A glutamate juts from a helix otherwise rich in alanine and valine, marking the site considered here on a glutathione S-transferase domain protein from Alphaproteobacteria. The binder is an antibody Fv. All structures and binding changes come from computational prediction, not from laboratory measurement.

Target: MTPAYKILTVSEWAVAEAAGLYEGSDVDRADGFIHLSTDAQLHETARKHYAGRDDLMILTLDADHPPLKALIRWEPSRGGALFPHIYGDLRTEWVMAARPASVDADGRLRIDP

Starting binder: VH: EVQLQESGPSLVKPSQTLSLTCSVTGDSITGHSMSWIRKFPGNKLEYMGYILKVGLTVYHPSLKSRISITRDTSKNQHYLQLSSVTTEDTATYYCANGPYGYWGEGTLVTVSA VL: DIVLTQSPATLSVTPGDSVSLSCRASQSLERRLHWYQQKSHESPRLLIKYANKLDSGIPSRFSGSGSGTDFTLSINSVETEDFGMYFCQQMYDTDFTFGGGTKLEIK

Folding the sequences together gives this model.
């Protein structure tokens, strides 16, 4: 099991739940893949992009799950580190956990249990 | 396939708590977010709030102090409570599966002395 | 505090006319705007998702356009079954706000 994470808004997740799949954020769709974070990358992603948001969800995925693994590429992002990217839609049945989250004005991530 | 049926009183007195039930058949409520919406006389719609699959509730800010959305997954029902009602709460109340899924038939609730 | 303003409030037409209904948002929604129809004595029905994606089973005479703050629902050659209320709804923030509606009625 290799955990990977997606930060999205509560409104995005509400829609994805209804559809059974998540097509990605506007940035994801523009880039052509869904951006994920590893454990080591999650806090910096939250700080850089989501500071001051209290309407977030964190999805936990298993990057080794065979249907998901087949769509994942590990690619360099800003800063040169390899990030997991999903080339395709994220099916909600692949989500192991969906937890409410917030990022304070200082960029500190809090995930509800 | 999924059927939604609102039930509860059709007449409520001012200052009382309005309590409505949404009974769901054809699917489990844990597989969907569930919503409450109301339509006022004069054809105005208000999205009152919703409960996500994980149990997170989101309420319209104007209702936050008076509203509660809960569910009982063993009965496949979800519930609306609206406290301290006034005649301005007279409306047809709908439950819906998902943020823009199928809506129930609605139930008219009149708040009158 | 997203506000959706629909215009006109009432639109009187003869079957066969083509019409456009406006929804204006107080801030950019990108494309996160949906359209609903509600006929008399029925529950609202989803017509269009994400500004321009027709929902399954909706006739092709319905179409949507726009992004940002200005959105349009078009009905090409109105049929007698189309009369009723039309609402826009935003899903950009968590409030899922509706517009005030446009009544499409027979002239």
């Amino acid at each position: 099991m290799t955990p990977a994470y997606k930060i999205l808004t509560v409104s995005e997740w509400a829609v994805a739940e209804a559809a059974g799949l998540y097509e990605g954020s506007d940035v994801d769709r523009a880039d052509g893949f869904i951006h994920l974070s590893t454990d080591a990358q999650l806090h910096e992603t939250a700080r850089k992009h989501y500071a001051g948001r209290d309407d977030l969800m964190i999805l936990t995925l298993d990057a080794d799950h065979p249907p998901l693994k087949a769509l994942i590429r590990w690619e360099p992002s800003r800063g040169g580190a390899l990030f997991p990217h999903i080339y395709g839609d994220l099916r909600t049945e692949w989500v192991m956990a969906a937890r409410p989250a917030s990022v304070d004005a200082d960029g500190r991530l809090r995930i509800d249990p | 396939e999924v059927q939604l049926q609102e039930s509860g009183p059709s007449l409520v007195k001012p200052s009382q708590t309005l309590s409505l039930t949404c009974s769901v058949t054809g699917d489990s409520i844990t597989g969907h977010s569930m919503s409450w919406i109301r339509k006022f006389p004069g054809n105005k719609l208000e999205y009152m709030g919703y409960i996500l699959k994980v149990g997170l509730t989101v309420y319209h800010p104007s209702l936050k102090s008076r509203i509660s959305i809960t569910r009982d997954t063993s009965k496949n029902q979800h519930y609306l409570q609206l406290s301290s009602v006034t005649t301005e709460d007279t409306a047809t109340y709908y439950c819906a599966n998902g943020p823009y899924g199928y809506w129930g038939e609605g139930t008219l609730v009149t708040v009158s002395a | 505090d997203i506000v959706l303003t629909q215009s006109p409030a009432t639109l009187s037409v003869t079957p066969g006319d083509s019409v456009s209904l406006s929804c204006r948002a107080s801030q950019s929604l990108e494309r996160r705007l949906h359209w609903y129809q509600q006929k008399s004595h029925e529950s609202p029905r989803l017509l269009i998702k994400y500004a321009n994606k027709l929902d399954s089973g909706i006739p092709s005479r319905f179409s949507g356009s726009g992004s940002g703050t200005d959105f349009t629902l078009s009905i090409n050659s109105v049929e007698t079954e189309d009369f009723g209320m039309y609402f826009c709804q935003q899903m950009y923030d968590t409030d899922f706000t509706f517009g005030g509606g446009t009544k499409l009625e027979i002239k």

Numbering runs sequentially along each chain. H: and L: mark the binder's heavy and light chains, and unprefixed residues belong to the target. Each mutant is built on and compared with the incumbent, the best design so far.

Q: In CDR-L1, L:Arg32 forms a salt bridge with Glu12 but also lies near the like-charged Arg29. What does L:R32S do?

A: Predicted affinity is about the same, so the incumbent stays. The serine makes no lasting contact, while the L:Met91 backbone gains a hydrogen bond to Ser11. Losing an attraction and a repulsion together may roughly cancel out.

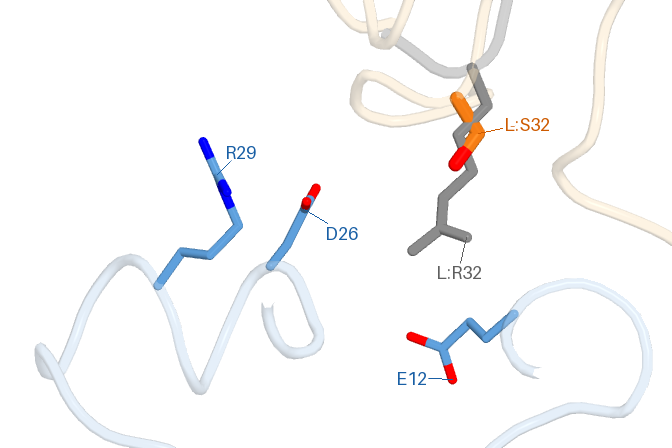
L:R32S near Glu12, Asp26 and Arg29, with the old side chain gray, the new one orange and target residues blue. Throughout, dashed lines are the polar contacts of just the one model drawn; a bond that most other predictions lack is treated as absent in the text.

Q: In CDR-H1, H:His32 has no stable contact and H:Ser33 grazes Glu17. In CDR-H2, H:Leu56 rests on Val10 and Pro100. How does H:H32Y + H:S33A + H:L56I fare?

A: It is predicted to bind better and becomes the incumbent. The tyrosine brushes Glu17, the alanine packs against it, and the isoleucine keeps the leucine's partners. The binder also shifts: L:Arg32 trades Glu12 for Glu23, and L:Tyr50 meets Leu21. No single mutation can be credited.

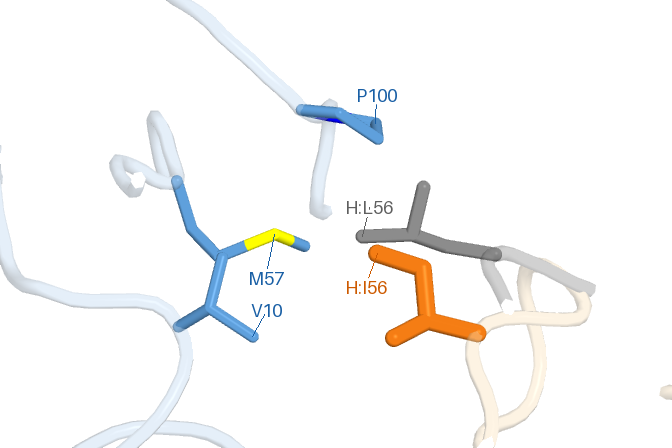
H:L56I with Val10, Met57 and Pro100.

Q: H:Lys53 in CDR-H2 lies against Glu17 and hydrogen-bonds to it through its backbone. What follows from H:K53S?

A: The mutation is predicted to boost binding and is kept. Serine retains the backbone bond and adds a second hydrogen bond to Glu17, while L:Met91 gains contact with Ala18. A short hydroxyl side chain probably suits this glutamate better than a flexible lysine that formed no salt bridge.

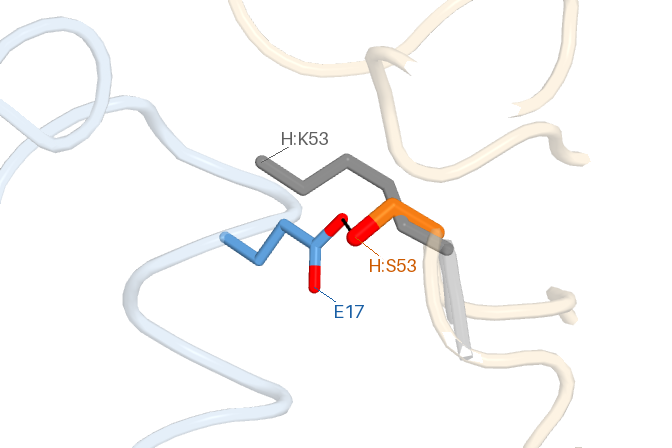
H:K53S with Glu17.

Q: H:Ala33 now touches Glu17 and Ala18, with a backbone hydrogen bond to Glu17. What about H:A33F?

A: Predicted affinity is lower, and alanine stays. The ring touches both residues, but the backbone bond disappears, as do light-chain bonds to Glu23 and Leu21. Its bulk probably nudges the binder out of place.

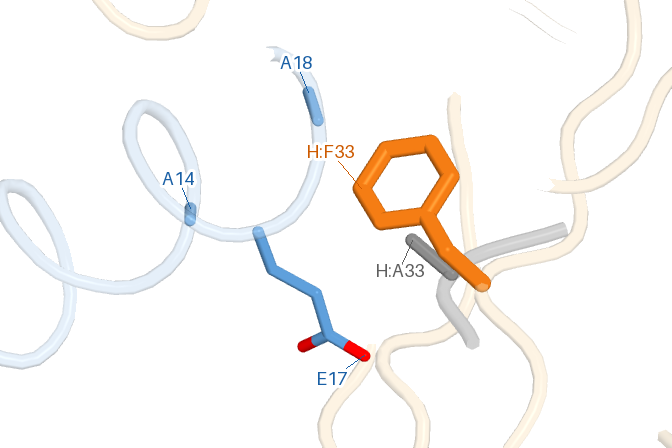
H:A33F with Ala14, Glu17 and Ala18.

Q: In CDR-L1, L:Glu30 pairs with Arg29 while sitting near the like-charged Glu23, and L:Arg31 pairs with Glu23 and Asp89. What does L:E30M + L:R31N bring?

A: This mutant is predicted to bind far worse and is dropped. Methionine lies against Arg29 and asparagine hydrogen-bonds to Glu23. Neutral contacts seem a poor substitute for the salt bridges, though the two mutations' shares are unknown.

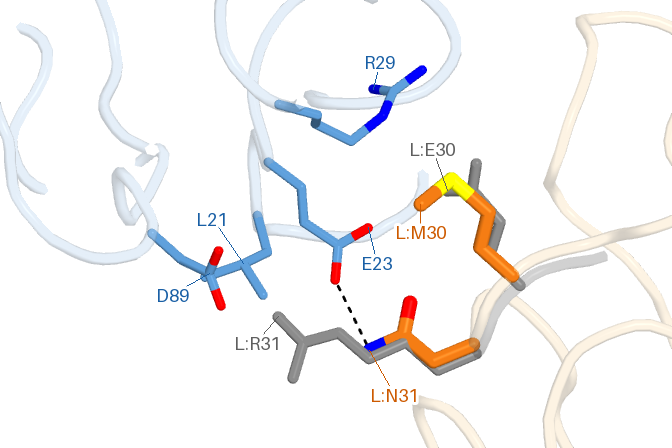
L:E30M + L:R31N with Leu21, Glu23, Arg29 and Asp89.

Q: H:Tyr100 in CDR-H3 just reaches Glu93, and L:Phe96 in CDR-L3 covers Val15 and Ala18. What happens with H:Y100H + L:F96Y?

A: The pair is expected to hurt greatly, and the incumbent stands. The model finds no reliable binding arrangement, so new contacts cannot be read. A hydroxyl might be unwelcome on the nonpolar patch, but the histidine could also be responsible.

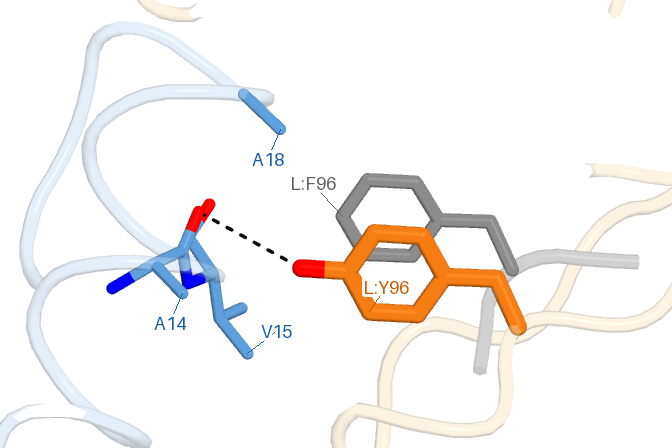
L:F96Y with Ala14, Val15 and Ala18.

Q: H:Tyr50 in CDR-H2 rests on Ala14, and L:His34 in CDR-L1 skims Ala19. L:Tyr50 in CDR-L2 leans on Leu21 and hydrogen-bonds to the backbones of Ala19 and Leu21. How does H:Y50D + L:H34M + L:Y50W compare?

A: Predicted affinity is much lower, so none is kept. Methionine meets Ala19, and tryptophan spreads over Ala19, Leu21 and Glu23 without the tyrosine's hydrogen bonds. Aspartate hardly reaches Ala14. The added packing apparently cannot offset these losses.

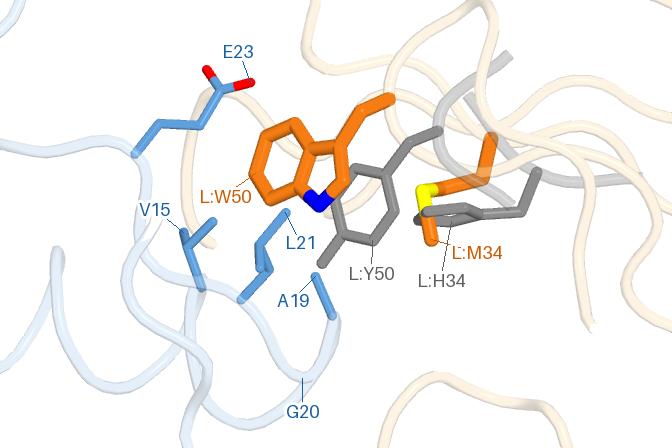
L:Y50W + L:H34M with Val15, Ala19, Gly20, Leu21 and Glu23.

Q: L:Met91 in CDR-L3 lies across Ala18 and Ala19. What is the effect of L:M91V?

A: It is predicted to diminish binding sharply and is set aside. Valine touches Ala19 alone. Alanines protrude so little that the binder probably needs a long side chain here to reach both.

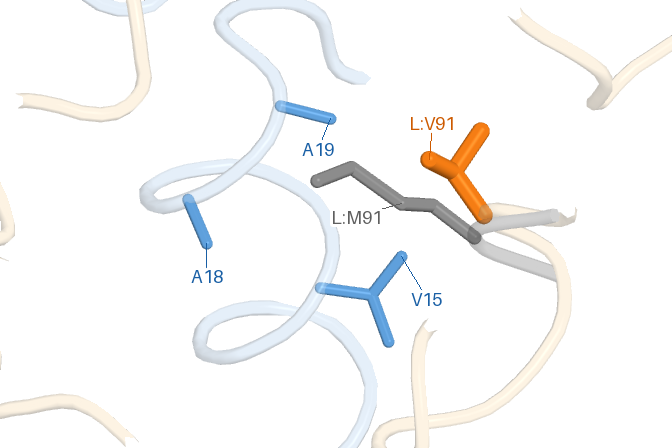
L:M91V with Val15, Ala18 and Ala19.

Q: L:Arg32 now pairs with Glu23, still near Arg29, and L:Asp93 in CDR-L3 grazes Val15. What comes of L:R32M + L:D93F?

A: The mutant is predicted to bind much worse and is discarded. No trustworthy pose emerges. The salt bridge may matter more since the binder shifted, but serine was tolerated at L:32 earlier, and the phenylalanine could be the cause.

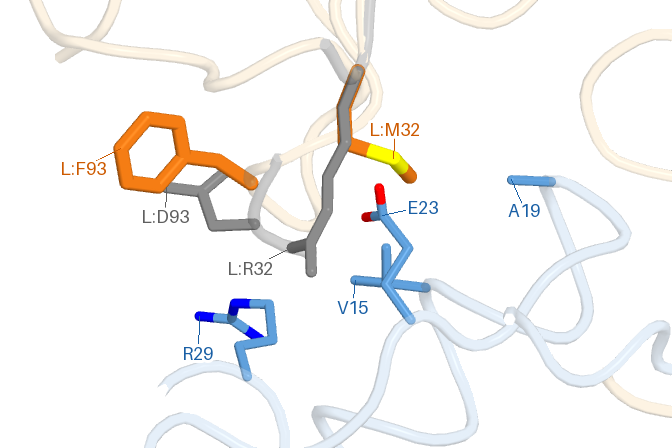
L:R32M + L:D93F laid onto the earlier design's pose, with Val15, Ala19, Glu23 and Arg29.

Q: H:Gly98 in CDR-H3 makes only glancing contact with Ala18. What does H:G98T change?

A: Predicted affinity is higher, making this the incumbent. Threonine hydrogen-bonds to the Ala18 backbone. Near a helix end, backbone carbonyls often lack partners, and the new hydroxyl plausibly supplies one.

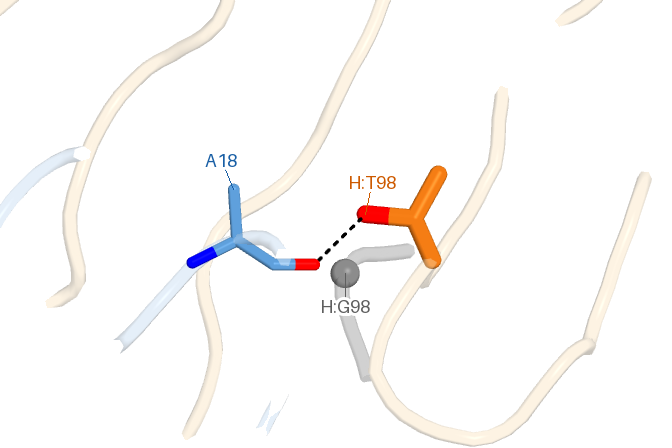
H:G98T with Ala18.

Q: H:Ala33 sits against Glu17, H:Tyr50 covers Ala14 and Ala18, and L:Arg32 pairs with Glu23 near Arg29. What about H:A33S + H:Y50K + L:R32K?

A: Together they are expected to hurt badly and are not adopted. The binder cannot be placed with confidence. Putting a charge over two alanines is a plausible cause, though nothing here isolates it.

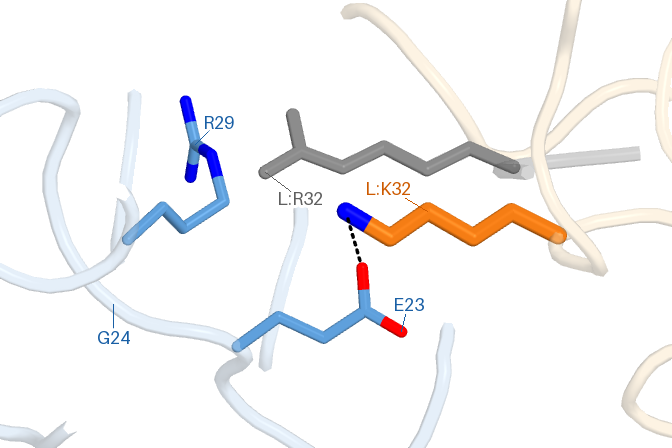
L:R32K with Glu23, Gly24 and Arg29.

Q: H:Tyr100 still only brushes Glu93. How does H:Y100F, which removes its hydroxyl, fare?

A: Predicted affinity is far lower, so tyrosine remains. Phenylalanine settles on Ala19. Meanwhile H:Thr98 loses its bond to Ala18, H:Tyr50 loses contact with Ala18, and a salt bridge between L:Lys53 and Asp89 disappears. The hydroxyl may orient the ring and its loop, mattering more than its faint contact suggests.

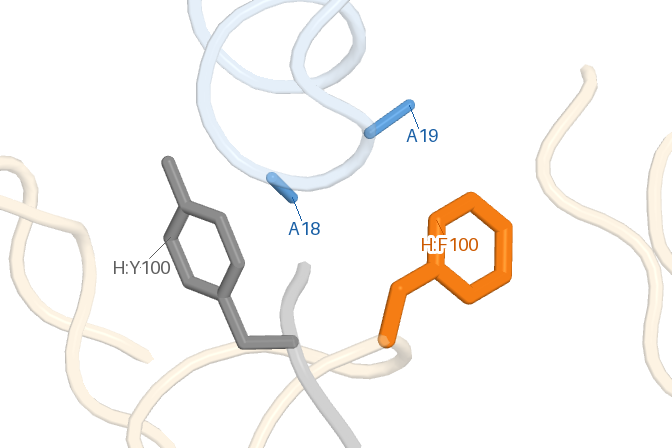
H:Y100F with Ala18 and Ala19, the old binder laid onto the new pose.

Q: H:Tyr50 covers Ala14 and Ala18, while L:Phe96 covers Val15 and Ala18. What results from H:Y50L + L:F96Y?

A: The combination is predicted to diminish binding greatly and is left behind. Both new residues merely graze Ala14, and the H:Thr98 hydrogen bond is lost. The original rings likely fit the flat helix face better, though neither mutation is tested alone.

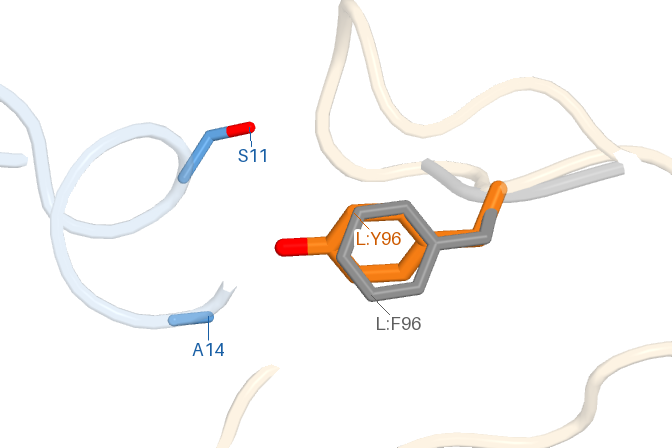
L:F96Y with Ser11 and Ala14, the old binder laid onto the new pose.

Q: H:Pro99 in CDR-H3 presses on Ala18, and L:Leu29 in CDR-L1 has no persistent target contact. What does H:P99A + L:L29V do?

A: The pair is expected to help and is carried forward. Alanine forms a backbone-to-backbone hydrogen bond with Ala18, while valine stays off the target. Proline lacks an amide hydrogen to donate, so restoring one is the likely explanation, although an indirect contribution from valine remains possible.

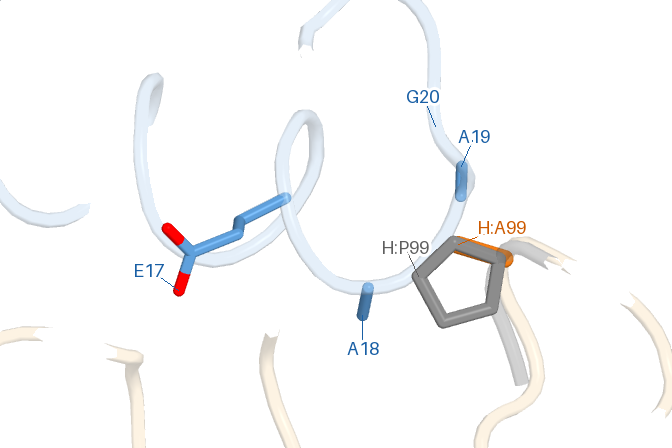
H:P99A with Glu17, Ala18, Ala19 and Gly20.

Q: With H:Tyr50 still over Ala14 and Ala18, what does H:Y50D do by itself?

A: It is predicted to bind far worse, and the incumbent holds. Aspartate scarcely touches Ala14. Despite some new packing elsewhere, L:Arg32 loses Glu23 and L:Met91 loses Ala19. Broad aromatic cover seems important, consistent with the mutants carrying lysine or leucine here.

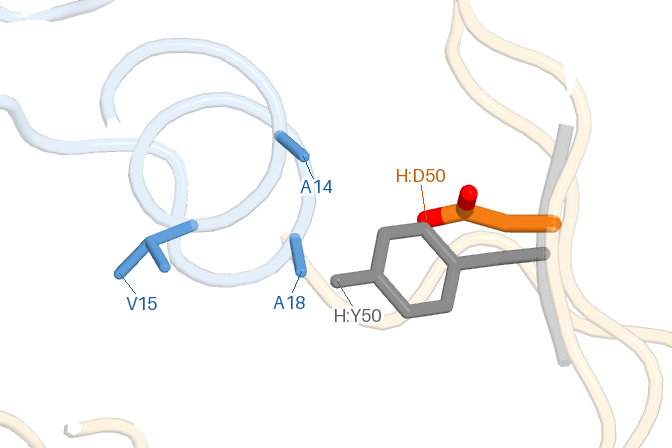
H:Y50D with Ala14, Val15 and Ala18.

Q: L:Lys53 in CDR-L2 is only lightly in contact with Asp89. What follows from L:K53T?

A: Predicted binding is essentially unchanged, and lysine is retained. Threonine makes no regular contact, while L:Arg31 gains a salt bridge to Asp89, perhaps compensating.

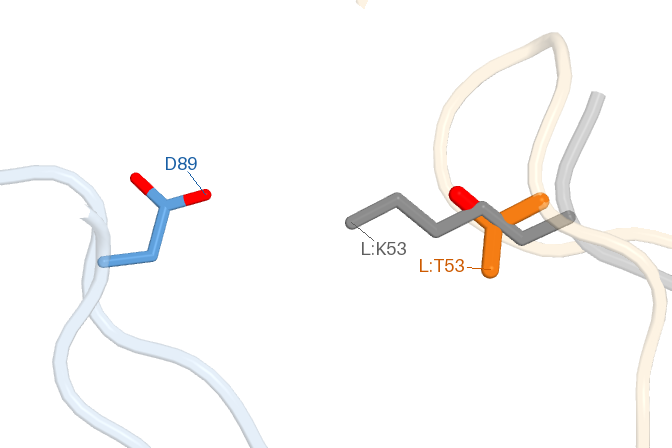
L:K53T with Asp89.

Q: H:Gly101 in CDR-H3 has no sustained contact with the target. What happens with H:G101D?

A: Predicted affinity stays about level, so the incumbent remains. Aspartate also stays clear of the target, which probably explains why its charge matters little.

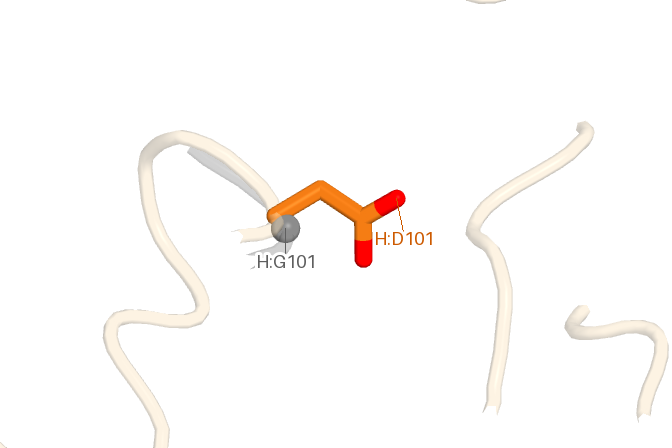
H:G101D, with no target residue close enough to be drawn.

The best design overall carries H:H32Y + H:S33A + H:K53S + H:L56I + H:G98T + H:P99A + L:L29V. It is predicted to bind far better than the starting binder, and its interface is modelled with confidence.

Final binder: VH: EVQLQESGPSLVKPSQTLSLTCSVTGDSITGYAMSWIRKFPGNKLEYMGYILSVGITVYHPSLKSRISITRDTSKNQHYLQLSSVTTEDTATYYCANTAYGYWGEGTLVTVSA VL: DIVLTQSPATLSVTPGDSVSLSCRASQSVERRLHWYQQKSHESPRLLIKYANKLDSGIPSRFSGSGSGTDFTLSINSVETEDFGMYFCQQMYDTDFTFGGGTKLEIK

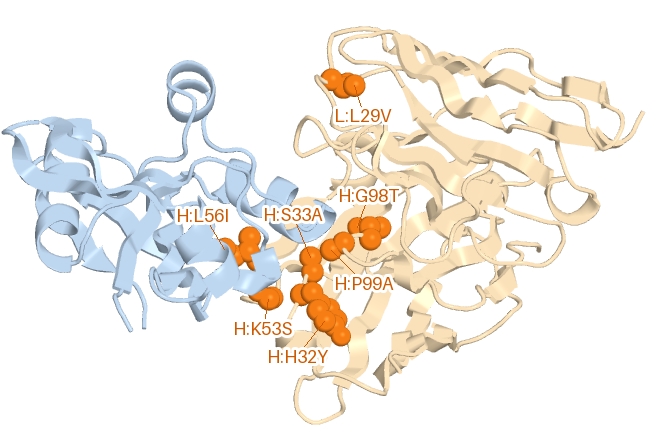
The whole final complex, with the target pale blue, the binder pale orange and side chains that differ from the start as orange spheres.

The predictions favor broad nonpolar cover of the helix face formed by Ala14, Val15, Ala18 and Ala19, supplied by aromatic rings at H:50 and L:96 and a long methionine at L:91. Around Glu17 they favor small residues, with alanine at H:33 and a hydrogen-bonding serine at H:53. The Ala18 backbone is best met by threonine at H:98 and, probably, a free backbone amide at H:99. Tyrosine is preferred at H:100, where it hydrogen-bonds to Glu93 in the final model.

At the rim, combined mutants suggest keeping charged CDR-L1 partners for Glu23 and Arg29, while L:53 and H:101 tolerate the changes tried. The predictions argue against bulk at H:33, a short side chain at L:91, charge at H:50 and loss of the hydroxyl at H:100.